User: What is the target, and where does the binder sit on it?

Target sequence: MPQTLIETPIGSIAIHWVGETLTGVDLDPPTASADAGSETMPSAIRQQLTAYFEQTSAGFDLPVELVGTDFQQRVWAELRRIPSGETRTYGEIARQLGSAPRAVGQACRANPCPIVVPCHRVVAVNGLGGFSGDTSGRKLDVKRWLLAHEARKPRPRSEQAIESDPLPEHPRGLFHDAV

Starting minibinder, 69 residues: MYLTDEQYRRLRRILNPMFDALDELAEALNDALYDPDADPDTALAAEIDAQYDEVIRQDREARRLRRAQ

Folding the sequences together gives this model.
């Protein structure tokens, strides 16, 4: 299966695809660079992820395979409608879908393509809520980073302005694996 | 080891009903609480979330193994 490890401000993430279609984003990949094979990630996927992390993107316009239950697919479709820099609560999404906040949260945790399908933009009324099955620790730090990143103004392409602002998990203060 | 498309579809036919059942339990818990002001973080809710997380783990592994040769 084609995949590529890419380096980002939130660490190494794995990108999976078939043909031109994004099939997965793994925020906590195993350290198996040998699994990447020799294939080149499709240019549209690479360019849009690069633009997202460099703040030059208006959003993602990629073919994505979102195989899941009918309910999961309805939740994930609603996530894709949330603009960068905005958030929704679990309750707001649940009300739109005739469901419950906990079930929406479960579908968010099952998201196969985080970032591109922006489950991090769904928050609890009293805080961030969970992210990828983690209500504390490293993955919640990633959610916090993504939200802060999206709240900033787009930067000029002059690069080097502030490359010393790594993702918090680089300090490795919290060593715990979800599940 | 990798999964063929047919093997993956077979696993999907198992995983999807498991997700559906746990989603329905989550919805029923939300609807059936006779004290809607009570903290919904009960032992039952935590157990449902734990079971969902295990199904998510299996789903992620199946997706990682997809496209066997």

Advisor: The target is a Chromatiaceae methylated-DNA--[protein]-cysteine S-methyltransferase, a DNA repair protein. The binder's first helix runs along target Val67, Thr69, Phe71 and Gln72 toward Ser99, while its second meets target Arg102, Gln106 and Arg109. All structures and effects described here come from computational prediction, not measurement.

User: In the binder, what comes of changing arginine 12 to lysine, asparagine 16 to methionine, aspartate 20 to asparagine and arginine 63 to tyrosine?

Advisor: The predicted effect is strongly negative. Originally, binder Arg12 rests on target Val67, binder Asn16 and Asp20 on target Thr69, and binder Arg63 hydrogen-bonds to the target's Val67 backbone. The mutant cannot be placed reliably, and no single change can be blamed.

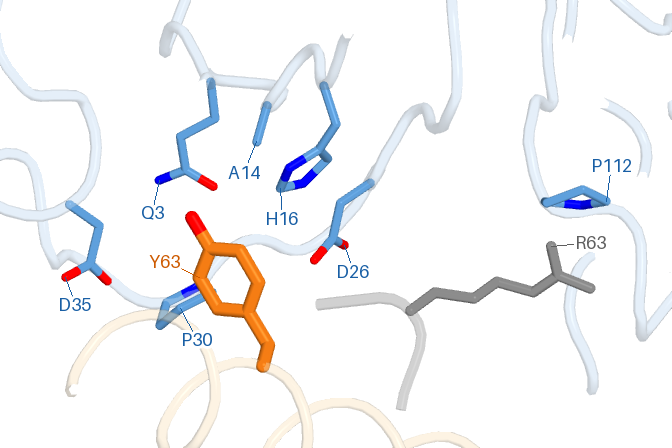
Arginine 63 to tyrosine near target His16, Asp26 and Pro112, with the old side chain gray, the new one orange and target residues blue. Here and below, any dashes link polar atoms that lie close in one sampled model; the description keeps to bonds found in a majority of the models.

User: What about aspartate 41 to glutamate, tyrosine 52 to leucine, isoleucine 56 to valine and arginine 66 to phenylalanine?

Advisor: This set has a large negative predicted effect, with no dependable pose. Smaller side chains may lose binder Tyr52's packing on target Gln106 and binder Ile56's on target Arg109 and Ala110. Phenylalanine also cannot keep the salt bridge to target Glu65.

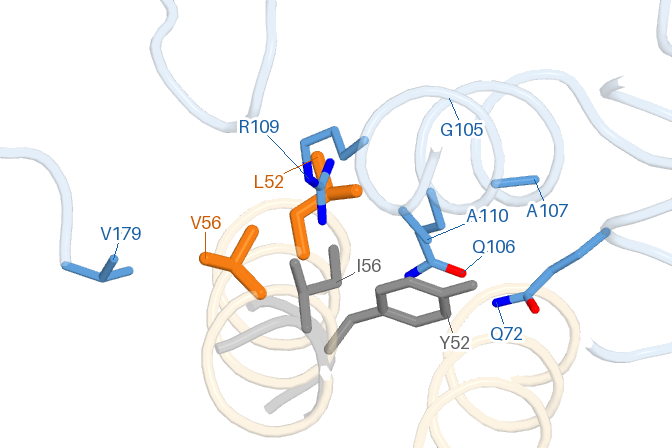
Tyrosine 52 to leucine and isoleucine 56 to valine, near target Gln106, Arg109 and Ala110.

User: And phenylalanine 19 to lysine alone?

Advisor: Its predicted effect is strongly negative. The ring lies against target Thr69 and Gln72, and with lysine the pose becomes uncertain. A flexible, charged chain is probably a poor substitute for that flat, nonpolar surface.

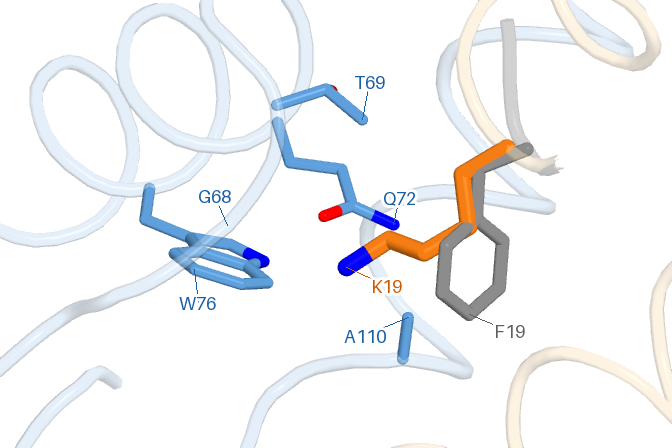
Phenylalanine 19 to lysine, beside target Thr69 and Gln72.

User: How does tyrosine 8 to leucine fare?

Advisor: The prediction is sharply negative, and the binder has no clear placement. This first-helix tyrosine only grazes target Val67, so its contacts do not explain the loss.

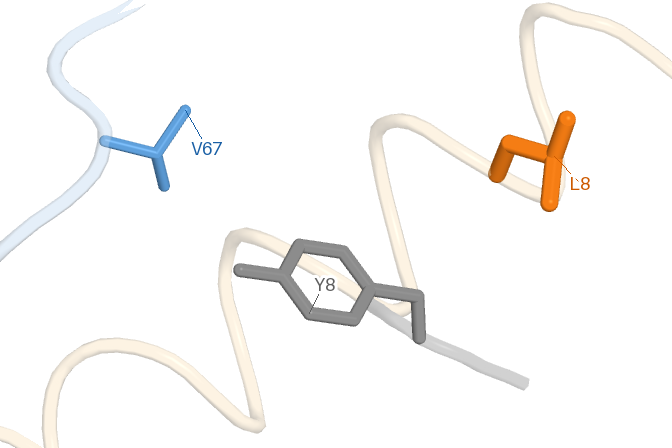
Tyrosine 8 to leucine, with target Val67.

User: What of proline 40 to alanine, aspartate 53 to asparagine, arginine 63 to valine and arginine 67 to lysine?

Advisor: Together their predicted effect is very negative, leaving the pose unresolved. Asparagine lacks the charge for binder Asp53's salt bridge with target Arg109, and valine's side chain cannot hydrogen-bond to the target's Val67 backbone. Either could matter, while the other two positions hardly reach the target.

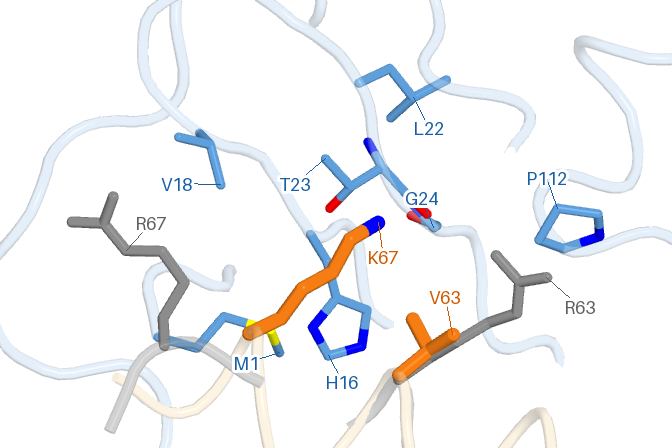
Arginine 63 to valine and arginine 67 to lysine, near target Met1, His16 and Pro112.

User: And aspartate 49 to glutamine, arginine 63 to tyrosine, arginine 64 to glutamine and arginine 66 to lysine?

Advisor: A strongly negative effect is predicted, without a trustworthy pose. Binder Asp49, Arg64 and Arg66 originally pair with target Arg102, Asp26 and Glu65, respectively. Neutralizing the first two may contribute, as may losing binder Arg63's hydrogen bond.

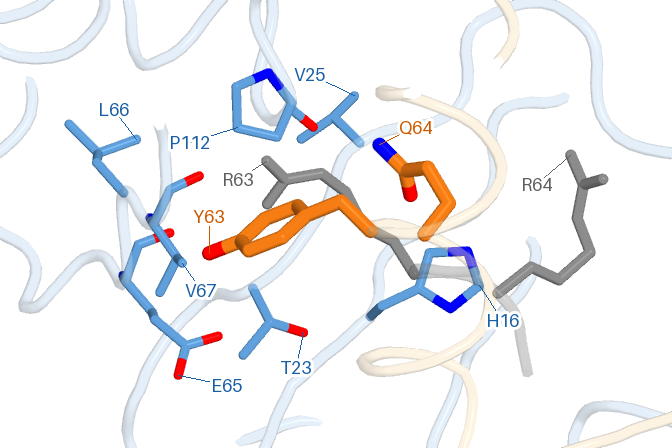
Arginine 63 to tyrosine and arginine 64 to glutamine, near target Glu65, Val67 and Pro112.

User: What does leucine 22 to valine do?

Advisor: The predicted effect is negative. Binder Leu22 has no steady target contact, yet the mutant's placement is uncertain. Valine, which suits helices less well, might unsettle the first helix.

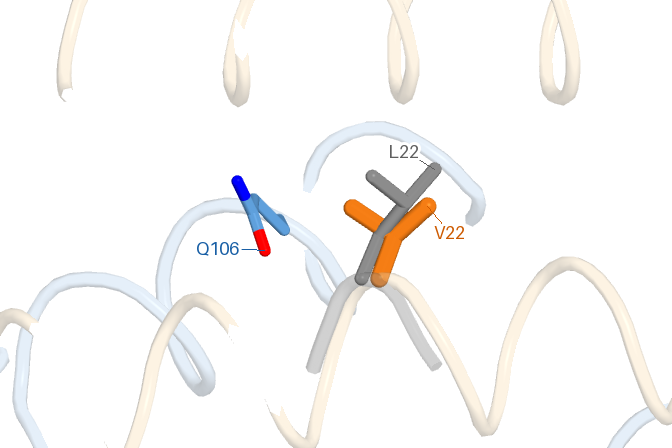
Leucine 22 to valine, with target Gln106.

User: How about phenylalanine 19 to histidine, aspartate 20 to threonine, tyrosine 52 to lysine and arginine 60 to glutamine?

Advisor: The effect is predicted to be heavily negative, so the starting design remains the best so far. The original residues pack against target Thr69, Gln72 and Gln106 and hydrogen-bond to its Arg109 backbone. No reliable pose emerges, perhaps because both helices lose support.

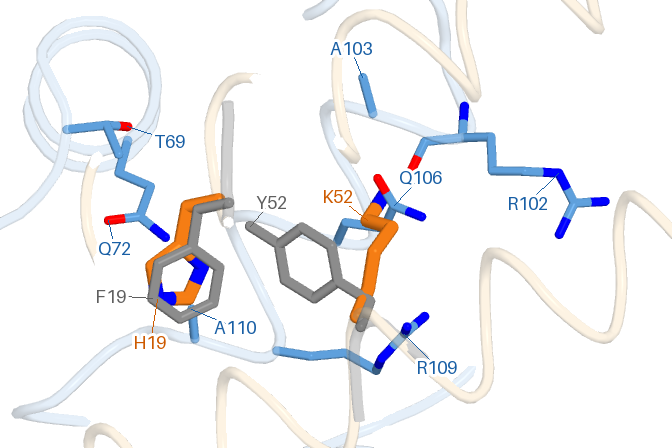
Tyrosine 52 to lysine and phenylalanine 19 to histidine, near target Thr69, Gln72 and Gln106.

User: And isoleucine 48 to valine?

Advisor: The predicted effect is positive, making this the best design so far. Isoleucine has no steady contact here and valine just brushes target Arg102, so the benefit may be indirect. Binder Arg67 gains a backbone hydrogen bond with target Met1, while binder Asp20 and Ile56 lose packing on target Thr69 and Ala110, respectively.

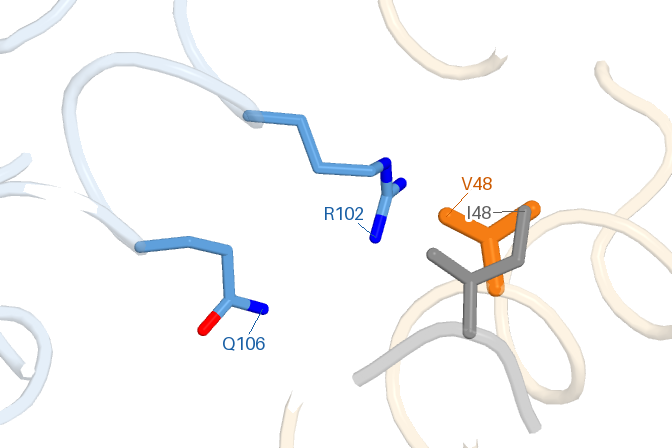
Isoleucine 48 to valine, near target Arg102 and Gln106.

User: On that design, what of alanine 45 to serine, aspartate 53 to asparagine, arginine 64 to tyrosine and arginine 67 to tyrosine?

Advisor: Their predicted effect is negative, so they are dropped. The pose shifts and both tyrosines lie against target Met1, but the salt bridge to target Asp26 disappears and the one to target Arg109 becomes a hydrogen bond. The new packing apparently does not compensate.

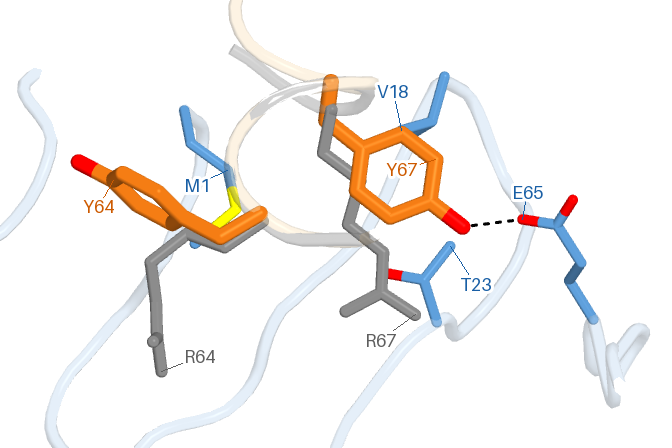
Arginine 67 to tyrosine and arginine 64 to tyrosine, with target Met1, Val18, Thr23 and Glu65.

User: What about asparagine 16 to serine, aspartate 49 to asparagine, arginine 66 to tyrosine and arginine 67 to tyrosine?

Advisor: Here the predicted effect is strongly negative, and the pose is in doubt. Losing binder Asp49's charge opposite target Arg102 is one plausible cause, but contacts with target Thr69, Met1, His16 and Thr23 are also at stake.

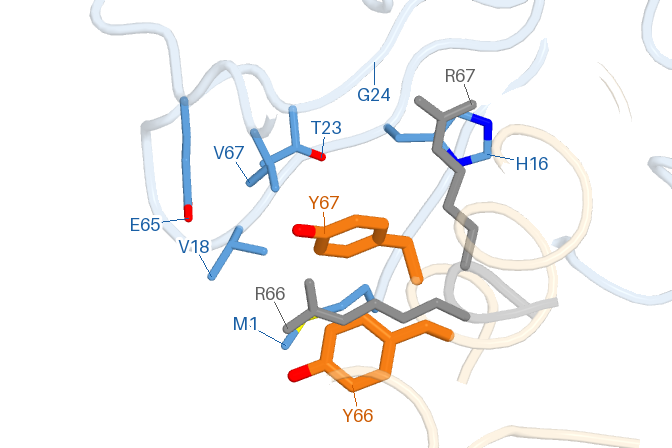
Arginine 67 to tyrosine and arginine 66 to tyrosine, near target Met1, His16 and Glu65.

User: And leucine 33 to aspartate, alanine 43 to proline, glutamine 51 to leucine and arginine 67 to aspartate?

Advisor: A positive effect is predicted, and all four carry forward. Of these, only Asp67 steadily touches the target, keeping the packing on target Met1 but not arginine's hydrogen bonds. The pose shifts: in the binder's loop, Asp31 gains a salt bridge with target Arg102, and binder Tyr34 settles against target Tyr90. That may outweigh losses such as the bridge to target Asp26, though no single change earns the credit.

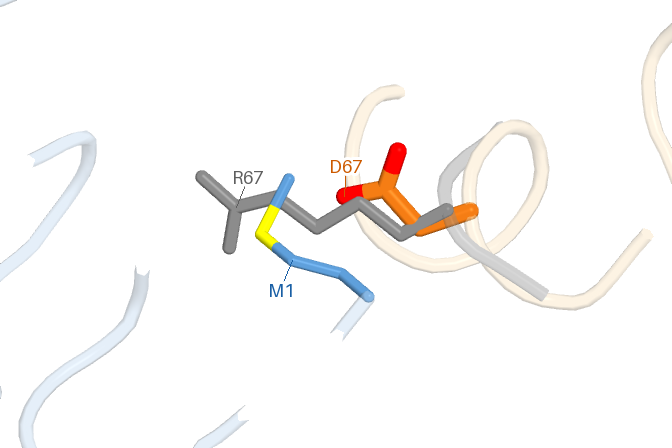
Arginine 67 to aspartate, beside target Met1.

User: What happens with aspartate 49 to tryptophan?

Advisor: The predicted effect is negative, and aspartate stays. Tryptophan packs against target Gly105, Gln106, Arg109 and Phe131 but gives up salt bridges to target Arg102 and Arg109. Charge seems to suit this basic patch better than bulk.

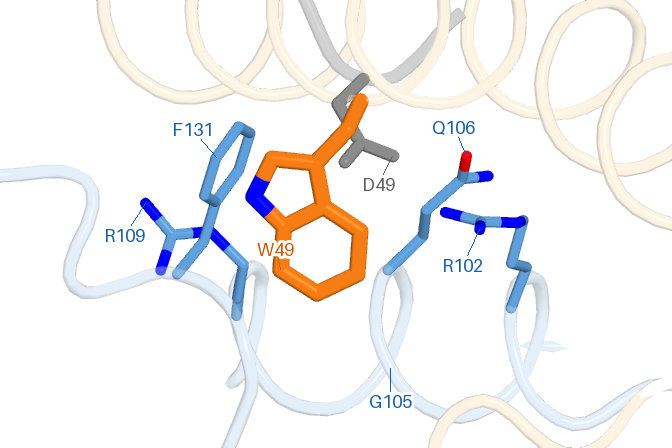
Aspartate 49 to tryptophan, among target Arg102, Gln106, Arg109 and Phe131.

User: And leucine 22 to aspartate?

Advisor: This change has a large negative predicted effect, with no settled pose. Leucine only skims target Gln106, so contacts explain little. Given the valine result, leucine may support the binder's own helical structure.

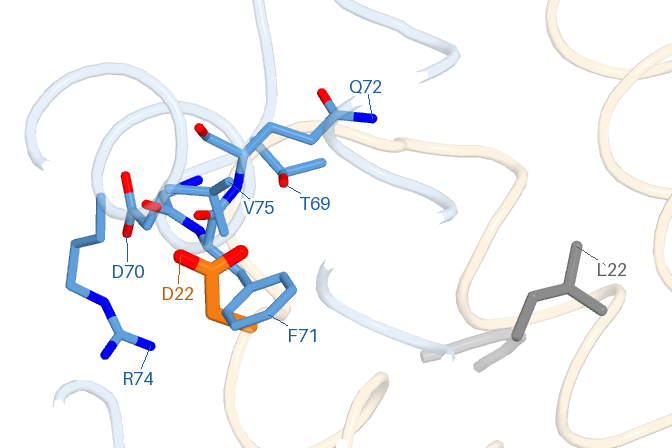
Leucine 22 to aspartate, near target Thr69, Asp70, Phe71 and Gln72.

User: How about tyrosine 8 to leucine, leucine 22 to tyrosine, glutamate 27 to glutamine and tyrosine 52 to histidine?

Advisor: The prediction is strongly negative, and the mutant cannot be positioned with confidence. Beforehand, binder Glu27 hydrogen-bonds to target Ser99, and binder Tyr52 to target Gln72. Those bonds may suffer, but tyrosine 8 to leucine is already damaging alone in the starting design.

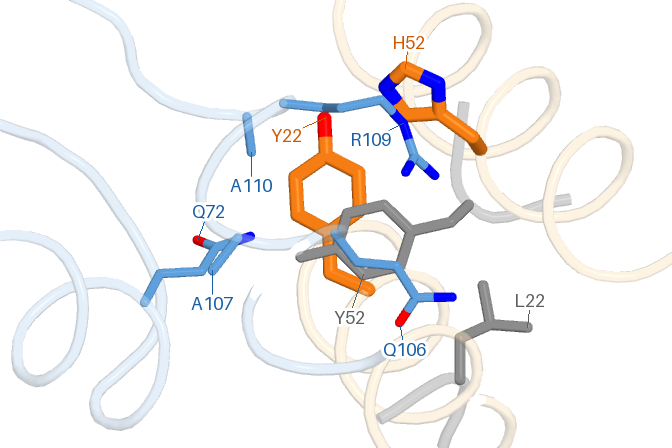
Tyrosine 52 to histidine and leucine 22 to tyrosine, near target Gln72, Gln106 and Arg109.

User: What does alanine 62 to valine do?

Advisor: Its predicted effect is positive, so it joins the best design so far. Neither side chain steadily contacts the target. Binder Asp23 gains packing on target Ala103 while other contacts lapse, including binder Tyr34's hydrogen bond to target Arg109, leaving the gain unexplained.

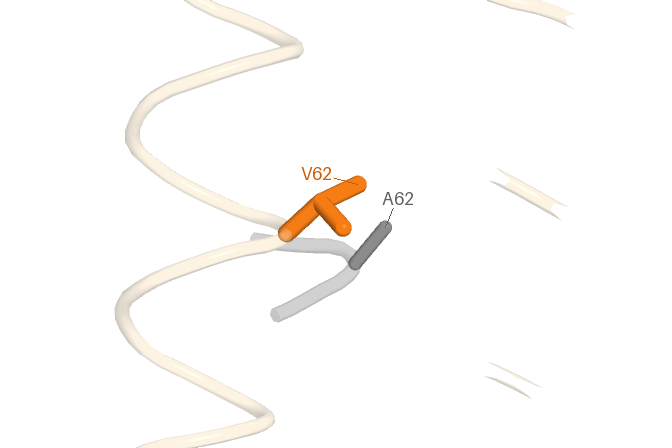
Alanine 62 to valine, with no target residue near enough to draw.

User: And alanine 28 to serine, aspartate 37 to asparagine, leucine 44 to alanine and arginine 66 to tyrosine?

Advisor: The predicted effect is positive, and these changes are kept. Where binder Asp37 rests against target Gly129, asparagine hydrogen-bonds to that residue's backbone, perhaps because its amide can donate a hydrogen. Binder positions 28 and 44 have no steady contact, and binder Tyr66 only grazes target Met1. Binder Tyr8 also gains packing on target Val67, but the contributions cannot be separated.

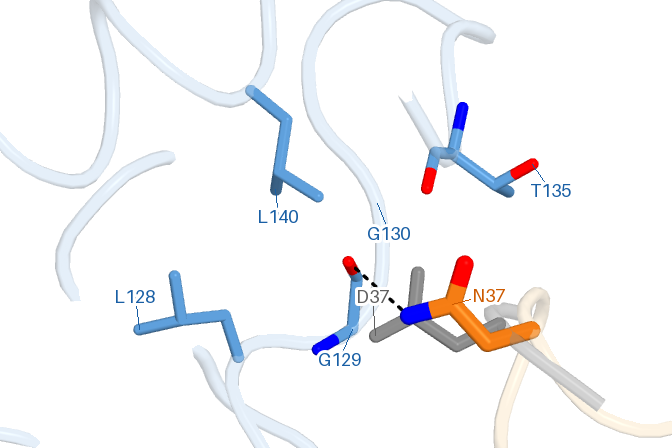
Aspartate 37 to asparagine, near target Leu128, Gly129 and Gly130.

User: Which design is best overall, and what does this target want?

Advisor: That last mutant is best, with a confidently modelled interface and a strongly positive predicted effect relative to the start.

Its sequence is: MYLTDEQYRRLRRILNPMFDALDELAESLNDADYDPNADPDTPAAAEVDALYDEVIRQDREVRRLYDAQ

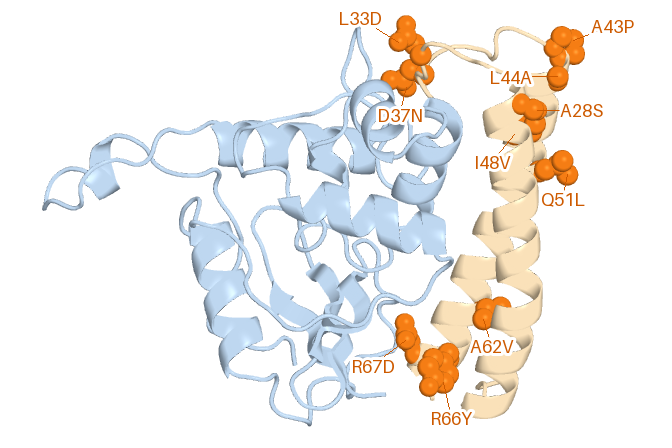
The final complex, with the target pale blue, the binder pale orange and side chains that differ from the start as orange spheres.

The predictions favor acidic side chains facing the target's arginines: binder Asp31 and Asp49 at target Arg102, and binder Asp53 at target Arg109. Only Asp49 is tested alone. On the binder's first helix they favor aromatic Phe19 against target Thr69 and Gln72, along with binder Tyr8 and Leu22, which matter more than their contacts suggest.

With less certainty, they favor binder Tyr52 and Ile56 packing on target Gln106 and Arg109, and binder Arg60 and Arg63 donating hydrogen bonds to the target backbone. The better designs also engage the binder's loop, with its Tyr34 on target Tyr90 and its Asn37 at target Gly129. Small changes with little direct contact, such as valines at binder positions 48 and 62, can help too.

The predictions disfavor lysine at binder position 19, leucine at 8, valine or aspartate at 22, and trading the charge at 49 for bulk.